The binder studied here, an antibody Fv, covers a surface of helices and adjoining loops where charged side chains lie beside small alanines. That surface belongs to a helix-turn-helix domain-containing protein from Streptomyces, and the sequence shown may be just one domain of it.

Target: MMSTEETLRLTVAALMQLTRERQPDVAAAIGLTQPQLSRRQSGKSAWTLTDCDRLAAHWGMPTLDLLAGPTHAAGCLPAARRPTTGTQTAMPLAPPAPAPPAPPTAPPAPAE

Starting binder: VH: EVKLLESGGGLVQPGGSQKLSCAASGFTISDYLMSWVRQAPGKGLEWIGEITSTDGSTNYTPSLKDKFIISRDNAKNTLYLQMSKVRSEDTALYYCARVGGNAFEYWGQGTTLTVSS VL: DIVMTQAAFSNPVTLGTSASISCRSSKSLSLSNGNAFLYWYLQKPGQSPQLLIYQGSYRFSGVPDRFSSSGSGTDFTLRISRVEAEDVGVYYCAQGRDIRRTFGGGTKLEIK

The predicted pose of the binder on its target:
């Protein structure tokens, strides 16, 4: 049985792998130093609610979706945030793309 | 549809106070990081500050920190900017914005504050 | 603070030709995955700003593919191929590396 914080550490690792971001990249995006992020991921420091809000904003989802576990959070990650070929010049988030969830931070509803 | 509508601008005397509102619709305001950005007449954009989604922590441009207060009312789905000790330099069009991917993805129309000299 | 520098004006362009807008930052915005903490906004006359490009090179939803952004480190360029009348406005670059966001001064694009 994993705590919410243990689950969040797994989610952060999964999302970093999906986006091919490294710890310094994510730390900068959320206002931490790389050592501060490393201590959170190793369990030596706790992730704060402020950190969770910033991680969620960085990855383009509501905080509750980020906290719901790695499988759920990965499914919420906007497709445009994933490298597909390494040469992507921003994939359109238009509805005809077969893959992915709605555009980042857009309502999850199927609104056009 | 995501919409943001600012209000509460107008004419204010120097040294005065004003509270701006940003009514959100199409999403729950406490689910997203929100920001205020302003634009003085004929000038560029200036970030004022932000409020985080779950925790409600605030951060500000340092020169504005003790002068402006960002808050929200989740029951009204509304973001606020409380301004005190306003000066002519605070005359601007004030926007609220919803943040995603560290970008300002959705912007309101803005509300104008004019500080008379 | 990260200072973002833009020229105030682009040379007026003829419809259907290309335009380039430069942006320089006082600190590197590059990420290890090839993305950057660099964003472009367009403010059309009388309108609010709208997001064009995020994370250095990705087009936001609904942005035509004639907009592209390139560059790394401290130097970035927005290119607009086949300029249309609706492209008139002021283009702002912005950084998202720090919690405090900062914008360039804006570059006005005019049509001959």
């Amino acid at each position: 049985m994993m705590s919410t914080e243990e689950t969040l550490r797994l989610t952060v690792a999964a999302l970093m792998q999906l986006t091919r971001e490294r710890q310094p990249d994510v730390a900068a995006a959320i206002g931490l130093t790389q050592p501060q992020l490393s201590r959170r991921q190793s369990g030596k420091s706790a992730w704060t609610l402020t950190d969770c809000d910033r991680l969620a904003a960085h990855w383009g989802m509501p905080t509750l979706d980020l906290l719901a576990g790695p499988t759920h959070a990965a499914g919420c990650l906007p497709a445009a945030r994933r490298p597909t070929t390494g040469t992507q010049t921003a994939m359109p988030l238009a509805p005809p793309a077969p893959a992915p969830p709605a555009p980042p931070t857009a309502p999850p509803a199927p609104a056009e | 549809e995501v919409k943001l509508l600012e209000s509460g601008g107008g004419l204010v005397q120097p040294g005065g106070s004003q509270k701006l509102s940003c009514a959100a619709s199409g999403f729950t305001i406490s689910d997203y990081l929100m920001s205020w950005v302003r634009q003085a007449p004929g000038k560029g954009l200036e970030w004022i500050g932000e409020i985080t989604s779950t925790d409600g922590s605030t951060n500000y441009t340092p020169s504005l920190k003790d002068k402006f207060i960002i808050s929200r009312d989740n029951a009204k789905n509304t973001l606020y900017l409380q301004m005190s000790k306003v000066r002519s330099e605070d005359t601007a069009l004030y926007y609220c914005a919803r943040v995603g991917g560290n970008a300002f993805e959705y912007w309101g129309q803005g509300t104008t504050l004019t500080v008379s000299s | 603070d990260i200072v973002m520098t833009q020229a105030a004006f682009s040379n007026p362009v003829t419809l259907g030709t290309s335009a380039s807008i430069s942006c320089r930052s006082s600190k590197s915005l590059s990420l290890s995955n090839g993305n950057a903490f660099l964003y472009w906004y367009l403010q059309k006359p009388g309108q609010s700003p709208q997001l064009l490009i995020y994370q250095g090179s990705y087009r936001f939803s609904g942005v035509p593919d004639r907009f592209s952004s390139s560059g790394s480190g401290t130097d970035f360029t927005l290119r607009i191929s086949r300029v249309e009348a609706e492209d008139v406005g002021v283009y702002y670059c912005a950084q998202g590396r720090d919690i405090r966001r900062t914008f360039g001064g804006g570059t006005k694009l005019e049509i001959k």

HC and LC mark the binder's heavy and light chains, each numbered sequentially rather than by an antibody scheme. Every structure and every change in binding described here is computed, not measured. Each design makes one swap in the reference, meaning the best design so far.

## Design 1: LC S32K

LC S32, in CDR-L1, rests against target R22 and hydrogen bonds to target D25 through both backbone and side chain. The prediction for LC S32K is strongly unfavorable.

The variant has no reliable pose, so its contacts are unknown. Lysine might seem a natural partner for aspartate, but it probably cannot reproduce serine's short-range hydrogen bonding. The starting binder remains the reference.

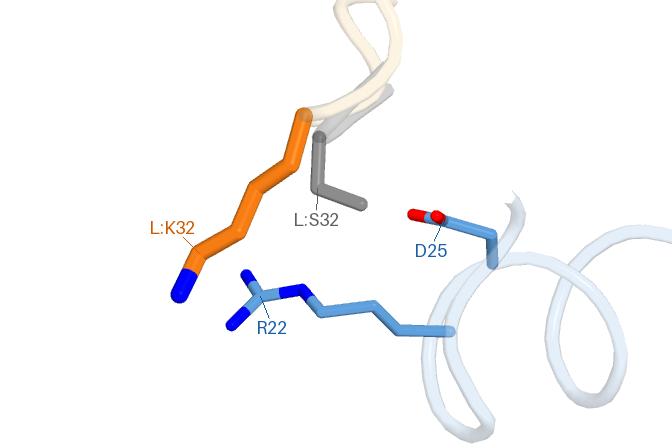
LC S32K, laid onto the earlier design's pose near target R22 and D25, with the old side chain gray, the new one orange and target residues blue. Dashes in these pictures mark polar contacts in a single prediction; the text follows the consensus of the predictions, so the two can differ.

## Design 2: HC T52R

HC T52, in CDR-H2, hydrogen bonds to target D53 and packs against it. The binder is changed by HC T52R, and what follows is a large predicted impairment.

Again the binder cannot be placed with confidence. HC residues 52 through 55 all hydrogen bond to target D53, and a long arginine plausibly disrupts this close arrangement despite its complementary charge. The swap is dropped.

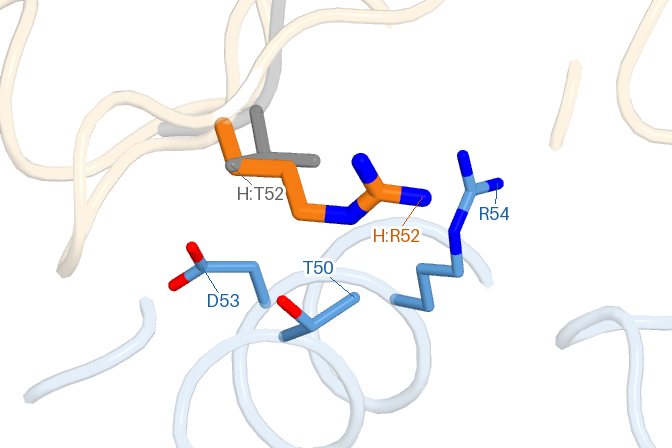
HC T52R beside target T50, D53 and R54.

## Design 3: HC G101L

HC G101, in CDR-H3, makes a backbone-to-backbone hydrogen bond with target A57. Edited by HC G101L, the binder is expected to bind more strongly.

Leucine keeps that bond and adds packing against target G60 and P78. The pose shifts, and LC Q55 gains a hydrogen bond to target R81. The likely lesson is that glycine leaves room unused, which a nonpolar side chain can fill. This design becomes the reference.

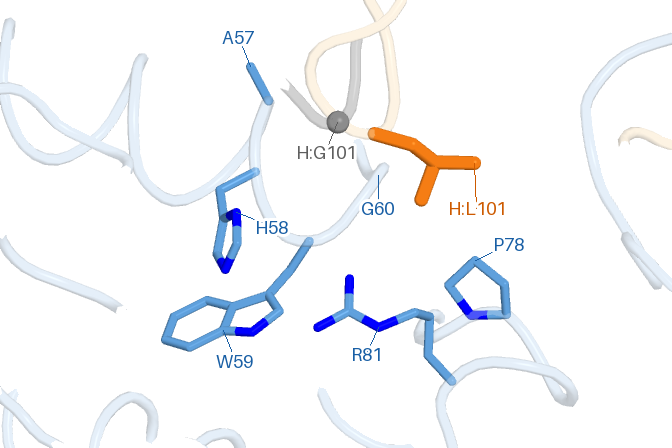
HC G101L with target A57, H58, W59, G60, P78 and R81.

## Design 4: HC T52N

HC N52 would replace the threonine that packs on and hydrogen bonds to target D53. For binding, HC T52N is computed to be highly unfavorable.

No dependable pose emerges. Asparagine is neutral and can donate hydrogen bonds, yet it fares badly, as arginine does. Together they suggest that the site needs threonine's compact shape and precisely placed hydroxyl. Threonine stays.

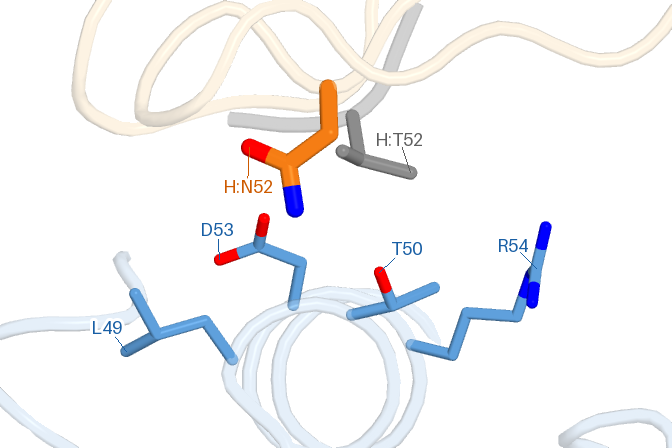
HC T52N, laid onto the earlier design's pose near target L49, T50, D53 and R54.

## Design 5: HC D55S

HC D55, in CDR-H2, packs on target L49 and T50, hydrogen bonds to T50, and uses its backbone to bond to target D53. With HC D55S, the modelled result is enhanced binding.

Serine retains these contacts and adds a side-chain hydrogen bond to target D53. Replacing a negative charge beside that aspartate with a hydrogen-bond donor probably relieves repulsion too. The shifted pose costs HC S57 its hydrogen bond to target T50 and LC Q55 its packing on target R81, but the gain appears to outweigh this. The reference now carries HC G101L+D55S.

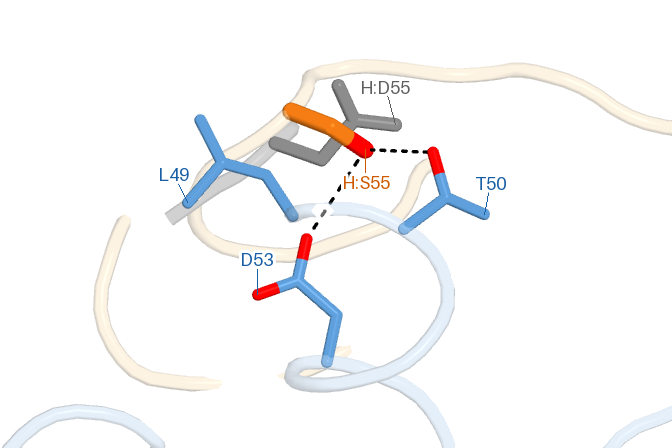
HC D55S next to target L49, T50 and D53.

## Design 6: LC L31R

LC L31, in CDR-L1, lies against target D25. Given LC L31R, the binder is predicted to bind less strongly.

Arginine still touches target D25 and forms a salt bridge with target E21, but it also comes near the positive target R81. As the pose moves, LC F37 trades its packing on target A28 and A29 for D25. Repulsion and lost nonpolar contact may cost more than the salt bridge returns. Leucine is retained.

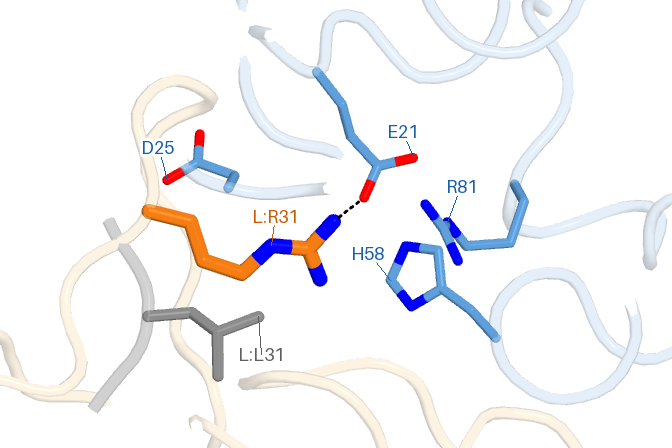
LC L31R with target E21, D25, H58 and R81.

## Design 7: HC R98Y

HC R98, at the base of CDR-H3, has no consistent contact with the target. The forecast for HC R98Y is unfavorable.

Tyrosine makes no lasting contact either, although the pose shifts. The contacts do not explain the loss; perhaps arginine helps support the loop. The reference is unchanged.

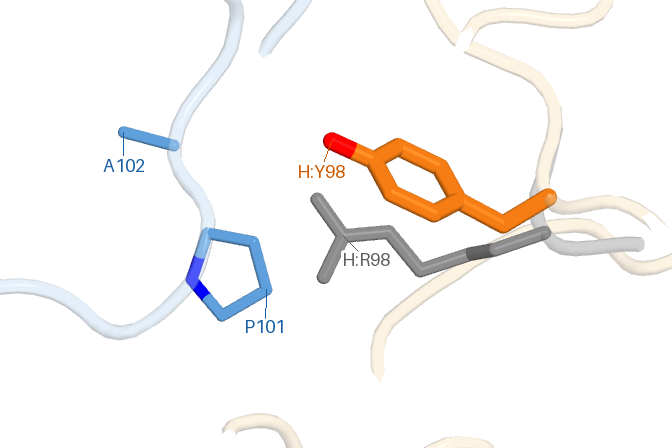
HC R98Y with target P101 and A102.

## Design 8: LC Y54L

LC Y54, a framework residue, only grazes target P78 and A80. Changing the binder by LC Y54L has essentially no net effect on predicted binding.

Leucine just brushes target A80. In the adjusted pose, HC L101 gains packing and a backbone hydrogen bond with target R81, and HC N102 bonds to target H58. Meanwhile, LC Q55 loses its bond to the backbone of target H58, and LC Y58 loses its packing on target R81. These changes seem to cancel, and the swap is not kept.

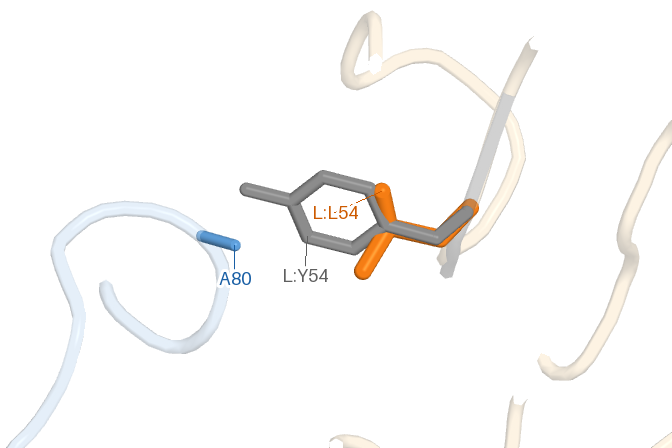
LC Y54L near target A80, with the old binder laid onto the new pose.

## Design 9: LC D98G

LC D98, in CDR-L3, makes no sustained contact with the target. Carrying LC D98G, the binder is expected to bind more tightly.

Glycine forms a backbone-to-backbone hydrogen bond with target A28, and in the shifted pose neighboring LC R97 packs on the same alanine. Removing the side chain probably lets the loop bend or approach closely enough for its backbone to reach the helix. This swap joins the reference.

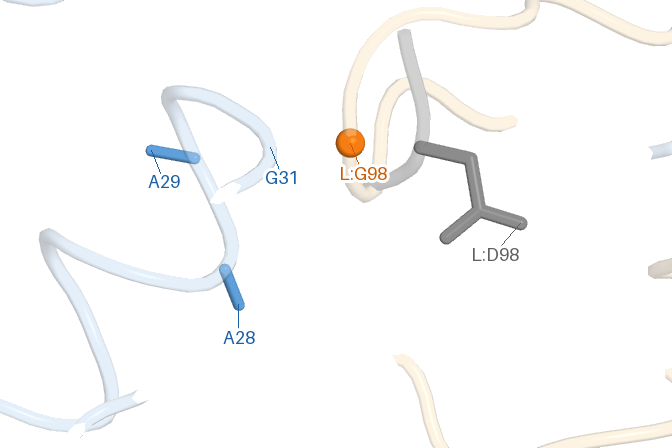
LC D98G near target A28, A29 and G31, with the old binder laid onto the new pose.

## Design 10: HC S57T

HC S57, in CDR-H2, now simply packs against target T50. HC S57T comes out about neutral for predicted binding.

With a shift in pose, threonine keeps the packing and restores a hydrogen bond to target T50. That bond may merely replace one to water, bringing little net benefit. Serine stays.

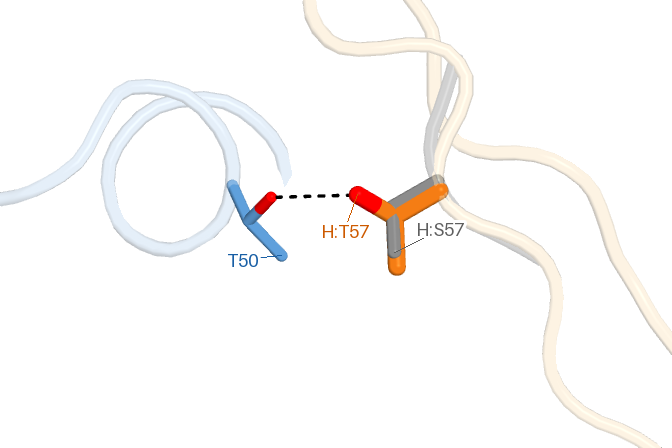
HC S57T beside target T50, with the old binder laid onto the new pose.

## Design 11: LC L31I

In the current reference, LC L31 touches target E21 as well as D25. After LC L31I, modelled binding shows no real change.

The pose moves, and isoleucine contacts only target D25. Set beside the arginine result, this suggests that a medium nonpolar side chain suffices and that reaching target E21 matters little. The reference stands.

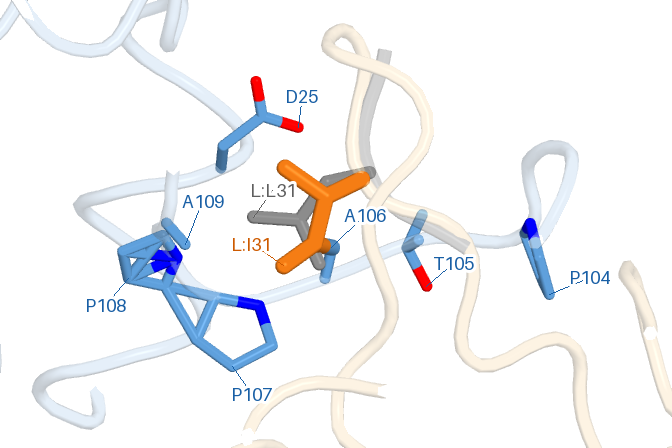
LC L31I with target D25 and the stretch from P104 to A109, with the old binder laid onto the new pose.

## Design 12: LC T102L

LC T102, in CDR-L3, has no regular partner on the target. With LC T102L, the binder should, by prediction, bind about as strongly.

Leucine finds no partner either, which probably explains the tolerance. The pose shifts and HC L101 loses its packing on target P78, so that contact alone may not be essential. The swap is set aside.

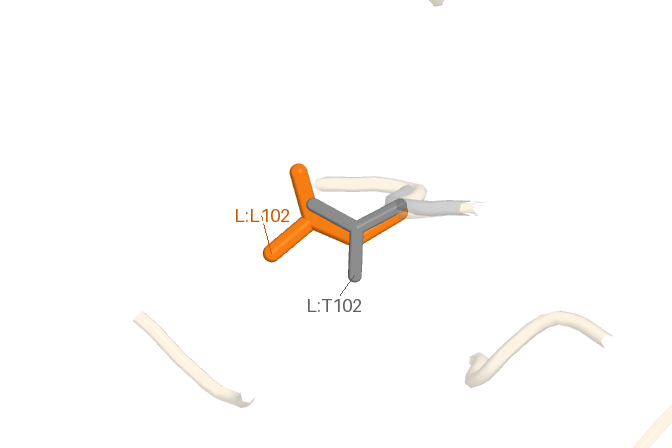
LC T102L, with the old binder laid onto the new pose and no target residue close enough to draw.

## Design 13: LC S32K

LC S32 still holds target D25 through backbone and side-chain hydrogen bonds. Made in the current reference, LC S32K is predicted to be unfavorable.

This time there is a pose to inspect. Lysine barely reaches target D25, the hydrogen bonds are gone, and LC L31 slips off target E21. This supports the earlier inference that opposite charge cannot substitute for serine's close fit. Serine is kept.

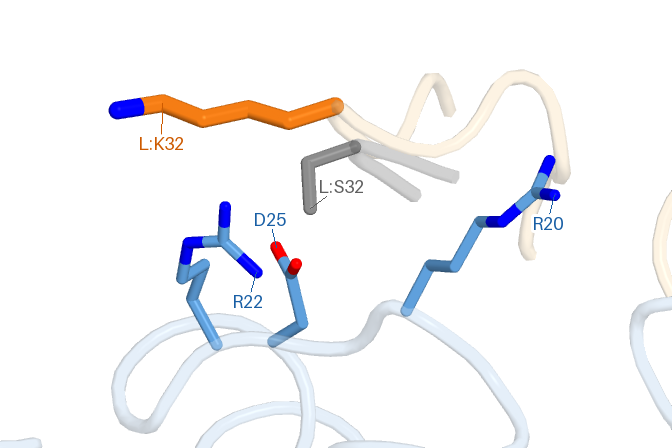
LC S32K near target R20, R22 and D25.

## Design 14: LC S57Q

LC S57, in CDR-L2, does not steadily touch the target. The computed consequence of LC S57Q is little or no change in binding.

The pose shifts, but the longer glutamine also makes no stable contact, presumably because it remains outside the interface. It is not carried forward.

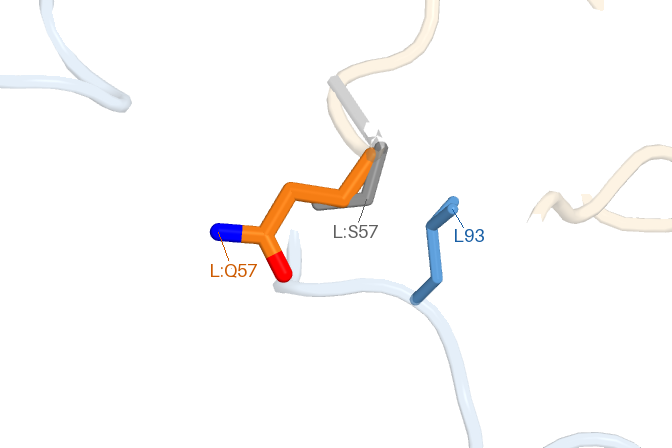
LC S57Q with target L93, with the old binder laid onto the new pose.

## What the target wants

The best design overall is design 9, combining HC G101L+D55S with LC D98G. It has a confidently modelled interface and is predicted to bind far better than the starting binder.

Final binder: VH: EVKLLESGGGLVQPGGSQKLSCAASGFTISDYLMSWVRQAPGKGLEWIGEITSTSGSTNYTPSLKDKFIISRDNAKNTLYLQMSKVRSEDTALYYCARVGLNAFEYWGQGTTLTVSS VL: DIVMTQAAFSNPVTLGTSASISCRSSKSLSLSNGNAFLYWYLQKPGQSPQLLIYQGSYRFSGVPDRFSSSGSGTDFTLRISRVEAEDVGVYYCAQGRGIRRTFGGGTKLEIK

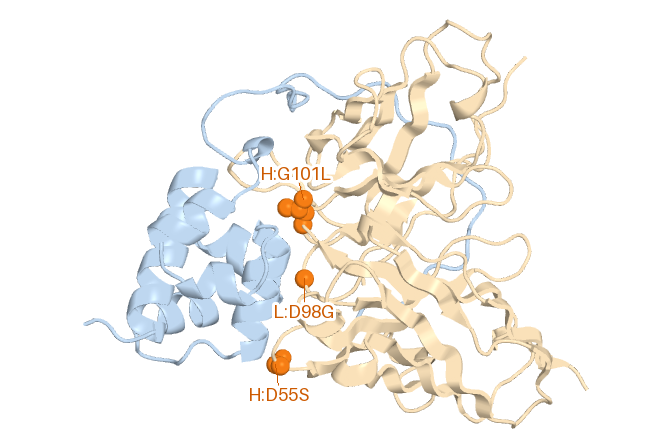
The final complex, with the target pale blue, the binder pale orange and the side chains that differ from the start as orange spheres.

The predictions favor small hydroxyl side chains around two target aspartates. HC T52, S53, T54 and S55 surround target D53, while LC S32 holds target D25. They also favor leucine at HC 101 near target G60 and P78, leucine or isoleucine at LC 31, and glycine at LC 98, whose backbone meets target A28. The salt bridge from HC E50 to target R54 and the packing of LC F37 on target A28 and A29 appear in both the starting and final models, though neither position is varied.

The predictions argue against long, positive side chains at HC 52, LC 31 and LC 32, even with target acids nearby. They also disfavor asparagine at HC 52, aspartate at HC 55 and LC 98, and tyrosine in place of HC R98. On this surface, close fit and well-placed hydrogen bonds appear to count for more than added opposite charge.